Mutational analysis of a minibinder against a Bacteroides leucine-rich repeat protein

The target was a leucine-rich repeat domain-containing protein from Bacteroides thetaiotaomicron.

Target sequence: MDIPGSVTDLGKNTEVSTSQYEGWVFENCTNLSTITLHEGLKKLYVSTFSRCGVVSINIPTTVTDIPDYAFQECQNLERVTWHNGITQIGEAAFLRCRSLKAITIPTGVTVLRNNLFDECANLQYVTLHHNITEIQVRAFT

Starting binder sequence: DNNKPIAGFASKDDKKPVWELTKEGDDYLLRFLKVVDKSDTTVTLDGKTYDISDKSLEGMSAKDFDELFAQ

The two are predicted to dock like this:
Amino acid sequence: MDIPGSVTDLGKNTEVSTSQYEGWVFENCTNLSTITLHEGLKKLYVSTFSRCGVVSINIPTTVTDIPDYAFQECQNLERVTWHNGITQIGEAAFLRCRSLKAITIPTGVTVLRNNLFDECANLQYVTLHHNITEIQVRAFT
Amino acid sequence: DNNKPIAGFASKDDKKPVWELTKEGDDYLLRFLKVVDKSDTTVTLDGKTYDISDKSLEGMSAKDFDELFAQ
Repeated sequence: MDIPGSVTDLGKNTEVSTSQYEGWVFENCTNLSTITLHEGLKKLYVSTFSRCGVVSINIPTTVTDIPDYAFQECQNLERVTWHNGITQIGEAAFLRCRSLKAITIPTGVTVLRNNLFDECANLQYVTLHHNITEIQVRAFT
Repeated sequence: DNNKPIAGFASKDDKKPVWELTKEGDDYLLRFLKVVDKSDTTVTLDGKTYDISDKSLEGMSAKDFDELFAQ
């Protein structure tokens, strides 16, 4: 499934309580294994790909923020390709990504926030850069 | 030599895997190890035995990593 380059927003969720959160676009798309995000996409919203079946994803250079829970419980996610223009990765963005084995943190990211890779049971290799100022609670549980 | 591997362990109350840290140029490679054989403060990986301290990644920075390699 391709997202057109003219689309600037995916998953328009307002912030809600945990029981009231309503993900958009691809939340619970467990059978969707391939997503193409075209350059020109500017923003991902909270939980945009929560519980998505995506196996790999490329983050366009026009996206600089990965929001909270963006890939929460993407149990088939094996590869994230992204860029050093990313400066923010949200809390629990990869919580329970059970197939993720390795990741390189963008050099623009200085804080690994709470629960970032919590319950990533197969995560073996993380590349960190000298700009890291803090690894928060349960970032690598 | 700054390329010497360092291994750490979450607190004794934490059941998290052992982590190994190596420095590669300006980058740090963090490797998470399954604890197969545990004794006191050591773990064996690929035929090498590493000393493990009761250290946690929580609250650490790159500056803290550099201090570990300077010891």

All structures and effects on binding described here were predicted computationally, not measured.

1. The first mutant was L29Y+S61L+A62L. In the starting binder, which served as parent, L29 lay against target Y125, S61 against target T133, and A62 against target H130 while pairing with the backbone of I132. (Throughout, residues numbered above 100 are the target's.) The predicted effect was strongly negative, and no reliable complex emerged. Leucine may have been too bulky at 62, where the backbones meet, although the other mutations could also have been responsible.

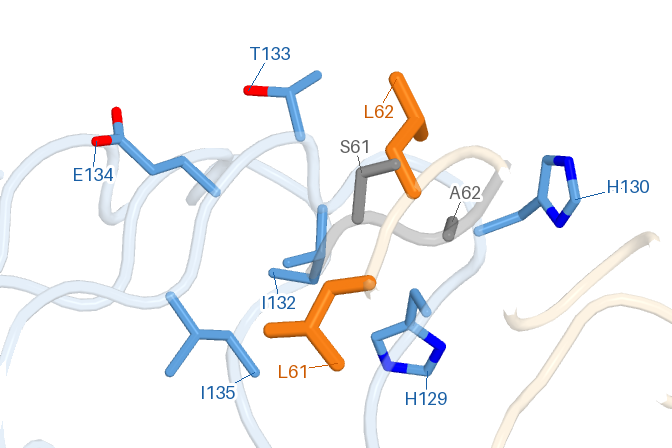
A62L and S61L near target H130, I132 and T133, with old side chains in gray, new ones in orange and target residues in blue. Throughout, dashed lines are the polar contacts of just the one model drawn; a bond that most other predictions lack is treated as absent in the text.

2. Y28V+L29M+L30I altered the binder's third strand. Y28 had rested on L128, H129 and H130, L29 on Y125 and L30 on F140, with 28 and 30 also hydrogen-bonded to the target backbone. Predicted binding was much weaker. The strand pairing survived, but V28 lost the tyrosine's packing, and binder G59 and M60 lost their backbone bonds to I135. Changes on the strand thus appeared to unsettle a separate binding loop.

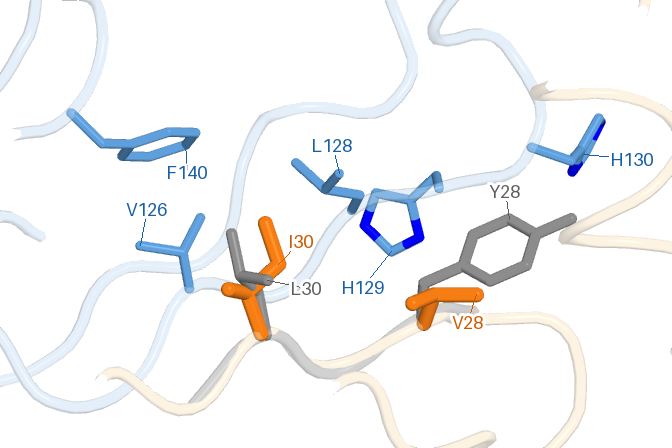
L30I and Y28V beside target V126, L128, H129, H130 and F140.

3. In F9I+F32Y+M60R+A62S, F9 had lacked any stable target contact, F32 had touched Q124 and F140, M60 had paired with the I135 backbone, and A62 had adjoined H130 and I132. The combination was predicted to be beneficial and became the parent. S62 added hydrogen bonds to the backbone of H129 and I132, and binder P17 and W19 gained packing, although Y28 lost its packing and Y32 left F140. A small hydroxyl side chain plausibly suited the exposed backbone of this target loop, but its contribution was not isolated.

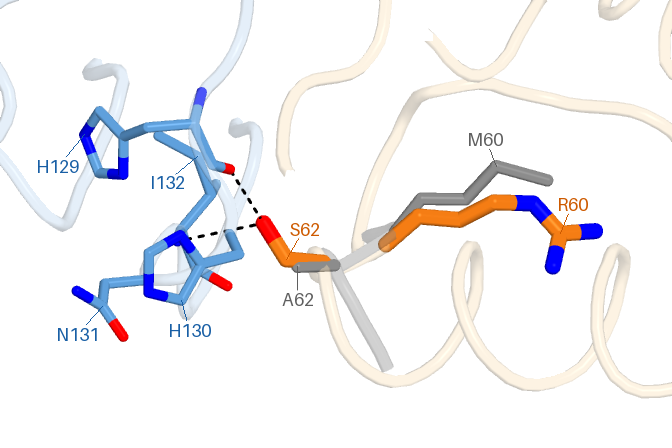
A62S and M60R with target H129, H130, N131 and I132.

4. I9P+Y32E+L57N+F65L replaced I9 and L57, which both grazed F140; Y32, which paired with Q124; and F65, which covered L128 and I135. This mutant was predicted to be highly deleterious and could not be placed confidently on the target. Proline removes a backbone hydrogen-bond donor from a strand, and the other mutations reduced nonpolar surface, so both fold and interface may have suffered.

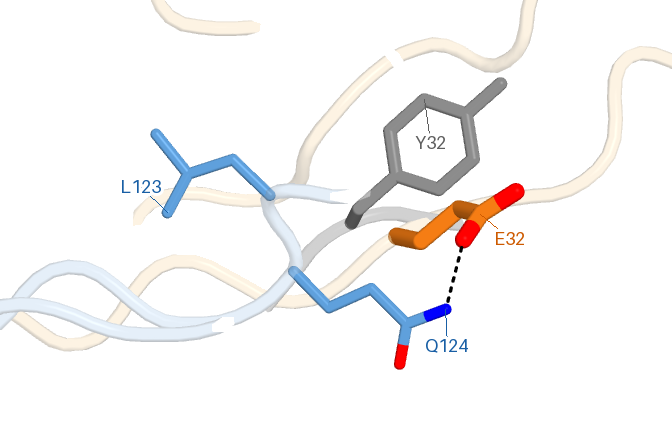
Y32E next to target L123 and Q124.

5. The next mutant was P17W+W19F+Y32P+D54K. P17 had contacted T141, W19 had spanned L123, V126 and F140, Y32 had paired with Q124, and D54 had made no lasting contact. Predicted binding was weaker. F19 retained only F140, and P32, lacking an amide hydrogen, lost the backbone bond to Q124. New salt bridges from binder K12 to D118 and E119 apparently did not make up for these losses.

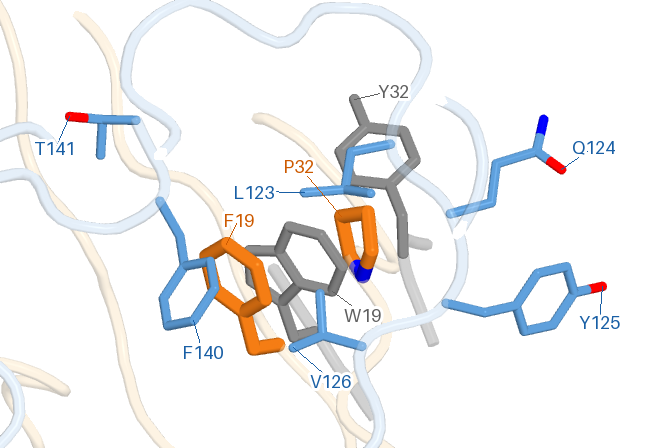
W19F and Y32P with target L123 to V126, F140 and T141.

6. P17G+Y28F+Y32F+F65L changed the proline beside T141, the tyrosines paired with L128 and Q124, and the phenylalanine over L128 and I135. The set was predicted to be very harmful, leaving no dependable binding mode. Since the tyrosines lost only their hydroxyls, added flexibility at 17 or reduced bulk at 65 seemed likelier causes, though neither was tested alone.

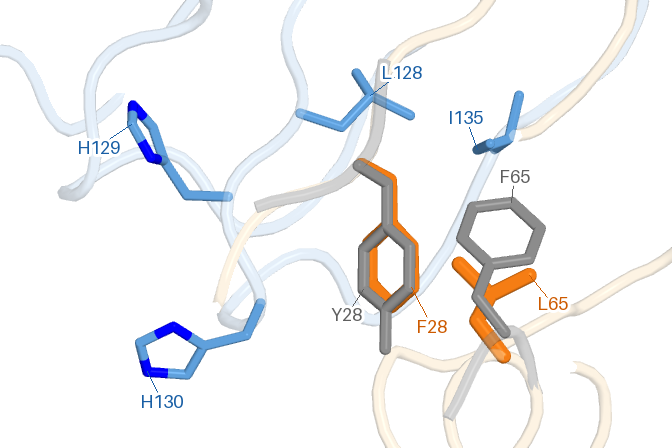
Y28F and F65L near target L128, H129, H130 and I135.

7. Before S11T+E58P+F65L, S11 had only brushed R138, E58 had lain on V137, and F65 on L128 and I135. The predicted effect was severely negative, with the binder's position left uncertain. F65L had now recurred in several disrupted mutants, suggesting a need for the aromatic ring, but proline could equally have distorted the loop at 58.

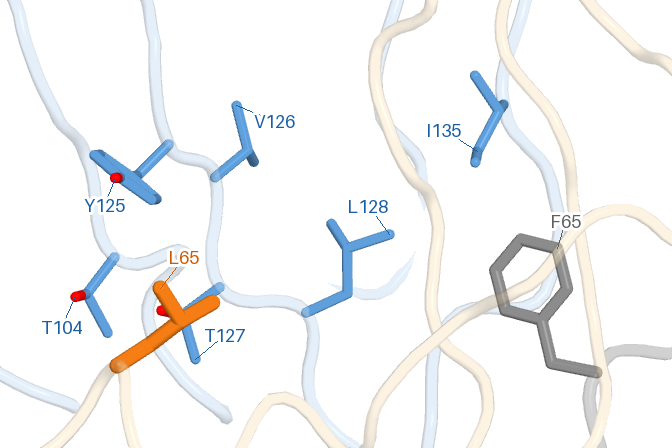
F65L, overlaid on the parent's pose, with target residues including L128 and I135.

8. D27E+L30M+L57I+G59D involved D27 on T127, L30 on V126, L128 and F140, L57 at the fringe of I135 and F140, and G59, backbone-bonded to I135. Predicted binding was far weaker, and no convincing complex formed. G59D was the least conservative change: glycine permits loop conformations that are costly for other residues, and the pairing with I135 may have required one.

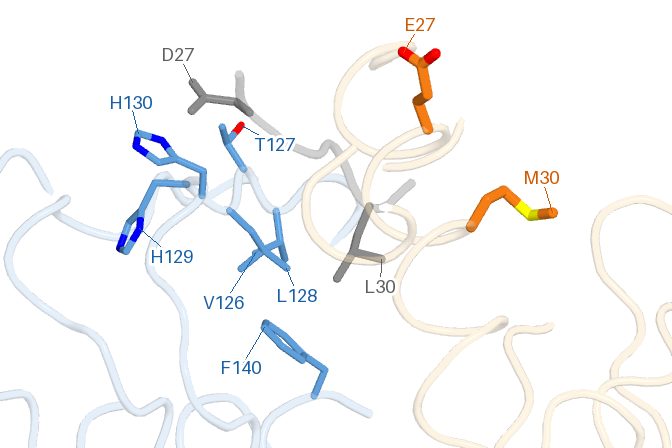
L30M and D27E, superimposed on the parent's pose, beside target V126 to H130 and F140.

9. Y28I+L30W+S61Y replaced Y28, paired with L128; L30, seated among V126, L128 and F140; and S61, adjacent to T133. These mutations were predicted to be strongly deleterious, and the binder found no well-defined position. Tryptophan may have overfilled the space at 30, or tyrosine may have crowded the loop at 61.

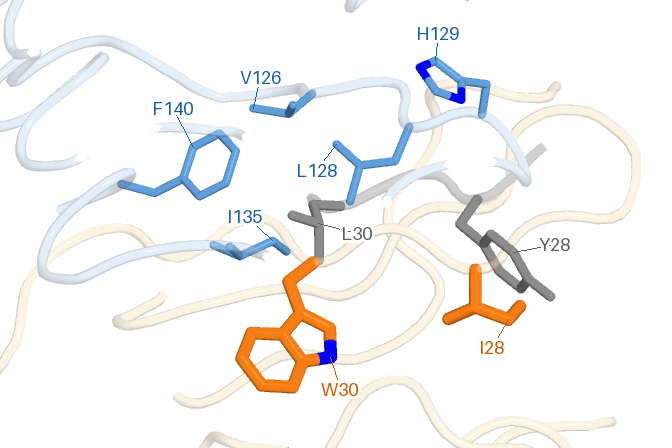
L30W and Y28I, laid over the parent's pose, with target V126, L128, H129, I135 and F140.

10. In D26K+L30Y+Y32L+E58H, the original residues had skimmed H129 and H130 (D26), occupied the patch around F140 (L30), paired with Q124 (Y32) and touched V137 (E58). The predicted effect was again strongly negative, without a trustworthy pose. Burying a tyrosine hydroxyl among nonpolar target side chains could have been costly, but the simultaneous changes obscured the cause.

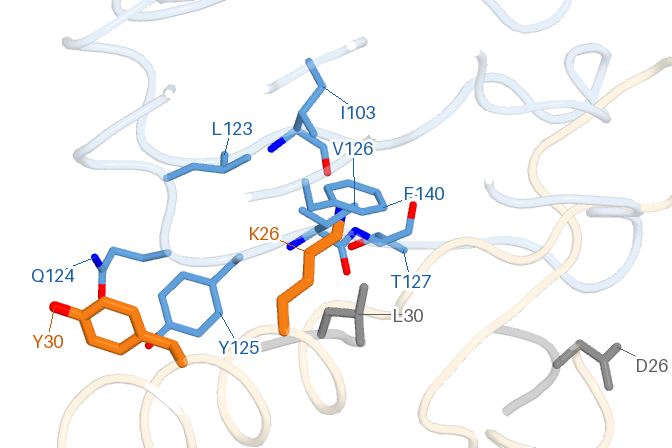
L30Y and D26K, overlaid on the parent's pose, with target residues including V126 and F140.

11. S11Y+Y28H+S61Y exchanged a serine just reaching R138, the tyrosine paired with L128, and the serine on T133. The mutant gave much weaker predicted binding and no credible placement. Every mutant enlarging S61 had so far fared badly, consistent with limited room there, although each carried other mutations.

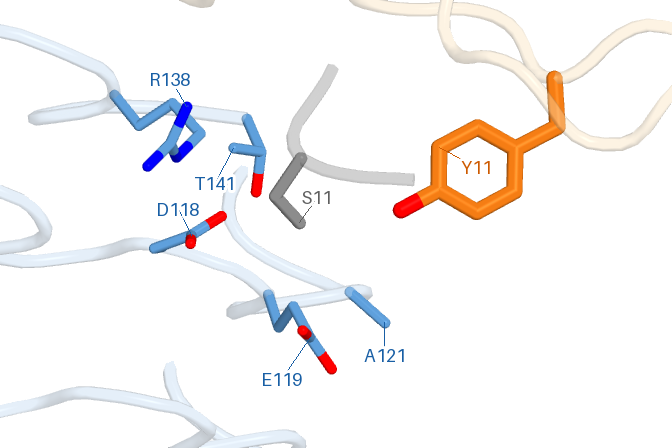
S11Y, superimposed on the parent's pose, near target D118, E119, A121, R138 and T141.

12. A10L+D26Y+R60E concerned A10 and D26, which lightly touched R138 and the H129–H130 pair respectively, and R60, which bonded to I135 through its backbone. The combination was predicted to be very harmful, and the complex was poorly defined. The parent's contacts offered little explanation, though the charge reversal at 60 might have introduced repulsion from nearby target E134.

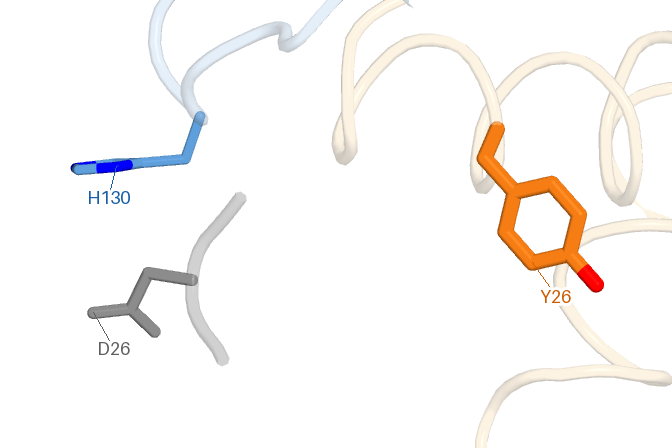
D26Y, laid over the parent's pose, beside target H130.

13. For P17N+D27P+L29R+E58G, the parent's contacts were P17 with T141, D27 with T127, L29 with Y125 and E58 with V137. Predicted binding fell sharply. P27 and R29 kept their partners, but N17 scarcely reached T141 and G58 no longer packed against V137. Losing the side chain at 58 may have both removed packing and loosened the loop.

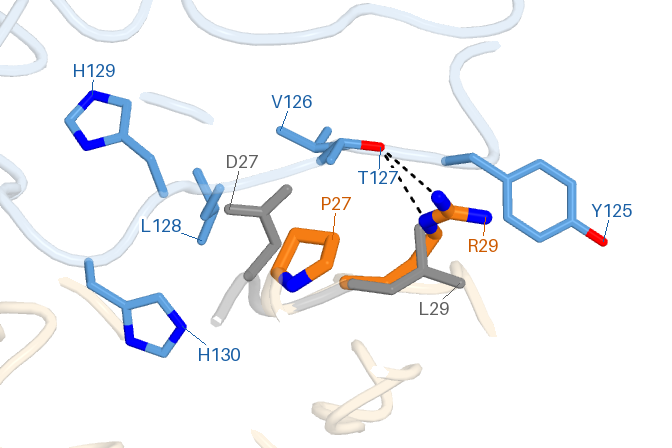
D27P and L29R along target Y125 to H130.

14. P17R+Y32M+L57K substituted P17 at T141, Y32 at Q124, and L57 on the margin of I135 and F140. It was predicted to be highly deleterious, with no reliable arrangement of the two chains. Lysine at 57 would have brought charge close to nonpolar target residues and to R138, offering one possible explanation.

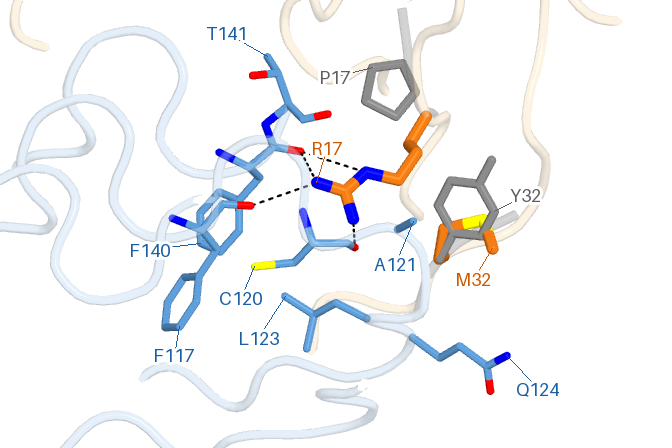
P17R and Y32M with target residues including L123, Q124, F140 and T141.

15. A10Y+D26S+Y32L+F65Y altered the slight contacts of A10 with R138 and D26 with H129 and H130, along with Y32 on Q124 and F65 on L128 and I135. The predicted effect was markedly negative, and the binding mode was unresolved. A hydroxyl at 65 may have been poorly accommodated against aliphatic side chains, while tyrosine at 10 added considerable bulk.

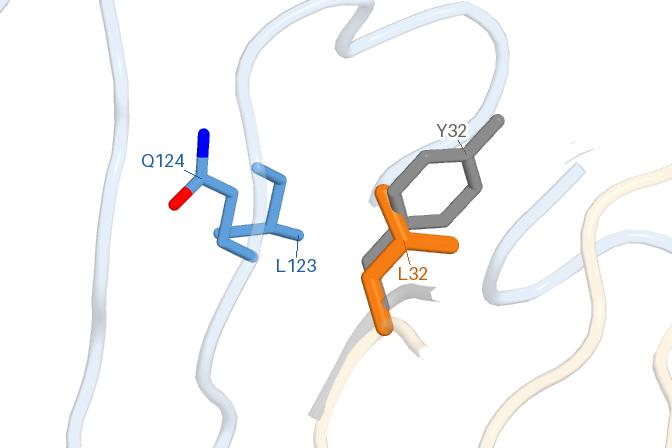
Y32L beside target L123 and Q124.

16. In D26L+L30F+S61Q+S62A, D26 had bordered H129 and H130, L30 had packed against V126, L128 and F140, S61 had touched T133, and S62 had hydrogen-bonded to the H129 and I132 backbone. Predicted binding was far weaker, and no confident complex was obtained. Alanine removed the hydroxyl at 62, but the starting design had tolerated alanine there, so other mutations probably contributed.

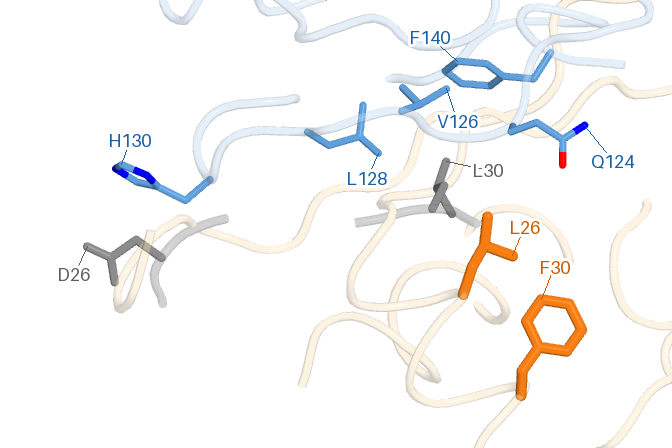
L30F and D26L, overlaid on the parent's pose, with target Q124, V126, L128, H130 and F140.

17. W19F+E58S+R60F replaced W19 over L123, V126 and F140, E58 over V137, and R60 opposite the I135 backbone. These changes were predicted to be very harmful. F60 preserved the backbone bond, but F19 lost all the tryptophan's packing and S58 only grazed V137. As in mutant 5, the smaller ring at 19 seemed unable to span the hydrophobic patch.

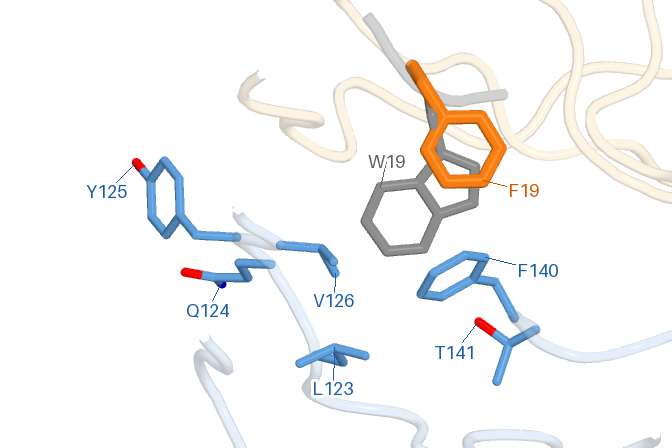
W19F with target L123 to V126, F140 and T141.

18. Y32R+E58Q+S61N+F65Y changed the residues resting on Q124, V137, T133, and L128 and I135, respectively. A large negative effect was predicted. R32 added hydrogen bonds to the backbone of C120 and A121, but Q58 and N61 made no persistent contacts, Y65 left L128, and binder S62 lost its bond to H129. New bonds at one edge seemingly could not compensate for detachment along the loop and helix.

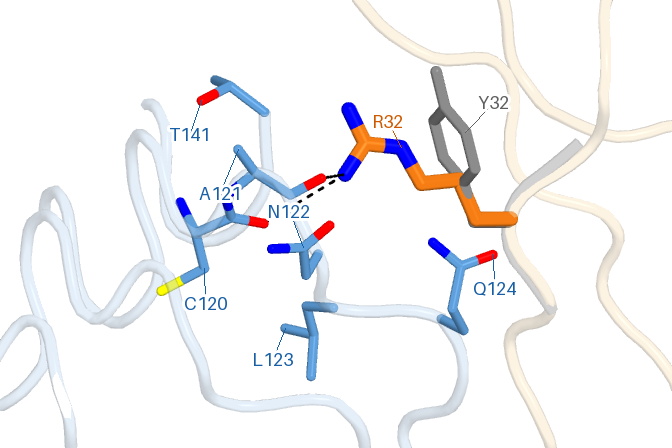
Y32R near target C120 to Q124 and T141.

19. P17S+D27S+L30F replaced P17 on T141, D27 on T127, and L30 among V126, L128 and F140. The mutant was predicted to be helpful and was carried forward. S17 hydrogen-bonded to the T141 backbone, F30 kept the leucine's partners, and binder D26 gained a backbone bond to H130. Meanwhile S27 barely met the target, S62 lost its bond to H129, and F65 left L128. Extended backbone bonding and fuller hydrophobic packing may both have helped, but neither was isolated. L30F had also appeared in mutant 16, so its presence alone did not decide the outcome.

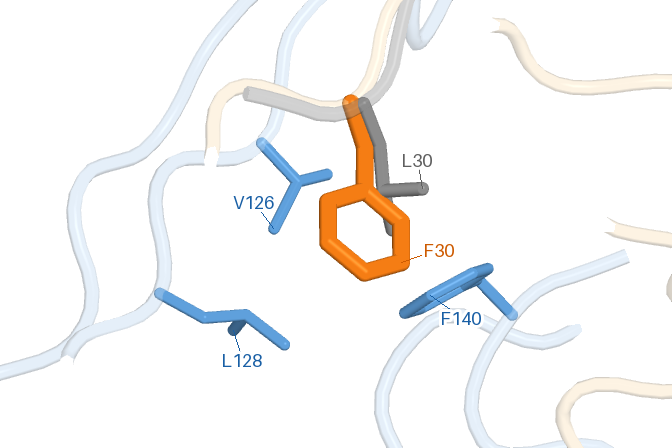
L30F against target V126, L128 and F140.

Mutant 19 was the best design overall, combining F9I+F32Y+M60R+A62S with P17S+D27S+L30F. Its interface was modelled with confidence, and its predicted binding was much stronger than that of the starting design.

Final binder sequence: DNNKPIAGIASKDDKKSVWELTKEGDSYLFRYLKVVDKSDTTVTLDGKTYDISDKSLEGRSSKDFDELFAQ

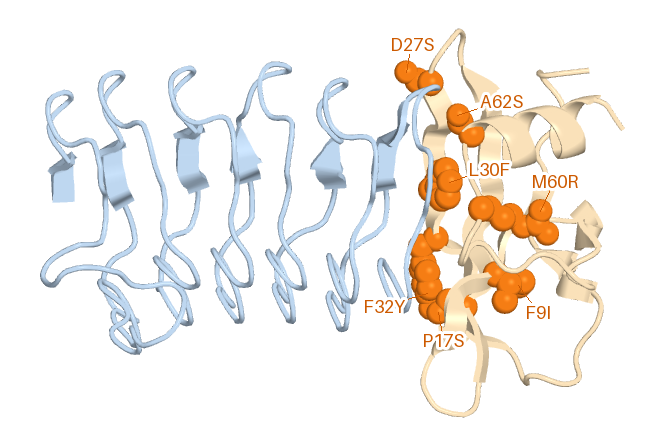
The final complex, with the target in pale blue, the binder in pale orange, and side chains differing from the start as orange spheres.

Overall, the predictions favored a binder that paired with exposed target backbone in two places. Binder residues 26, 28, 30 and 32 bonded to target H130, L128, V126 and Q124, while G59, R60 and S62 bonded along I135 and I132. Between these lay a hydrophobic surface of target L123, V126, L128, I135 and F140, best covered by tryptophan at binder position 19, phenylalanine at 30 and 65, and leucine at 57. Serines at 17 and 62 offered small hydroxyl side chains to the target backbone. The best design also retained tyrosine at 28 and 32, L29 and R31 on Y125, glutamate at 58 on V137, glycine at 59 and a small serine at 61.

The predictions disfavored mutants with proline at backbone-paired position 32, a smaller ring at 19, larger residues at 59 or 61, leucine at 62, or replacements of E58 or F65. Additional polar contacts at the periphery did not rescue designs that lost central packing. Because every mutant combined several mutations, these preferences remain inferences about individual positions.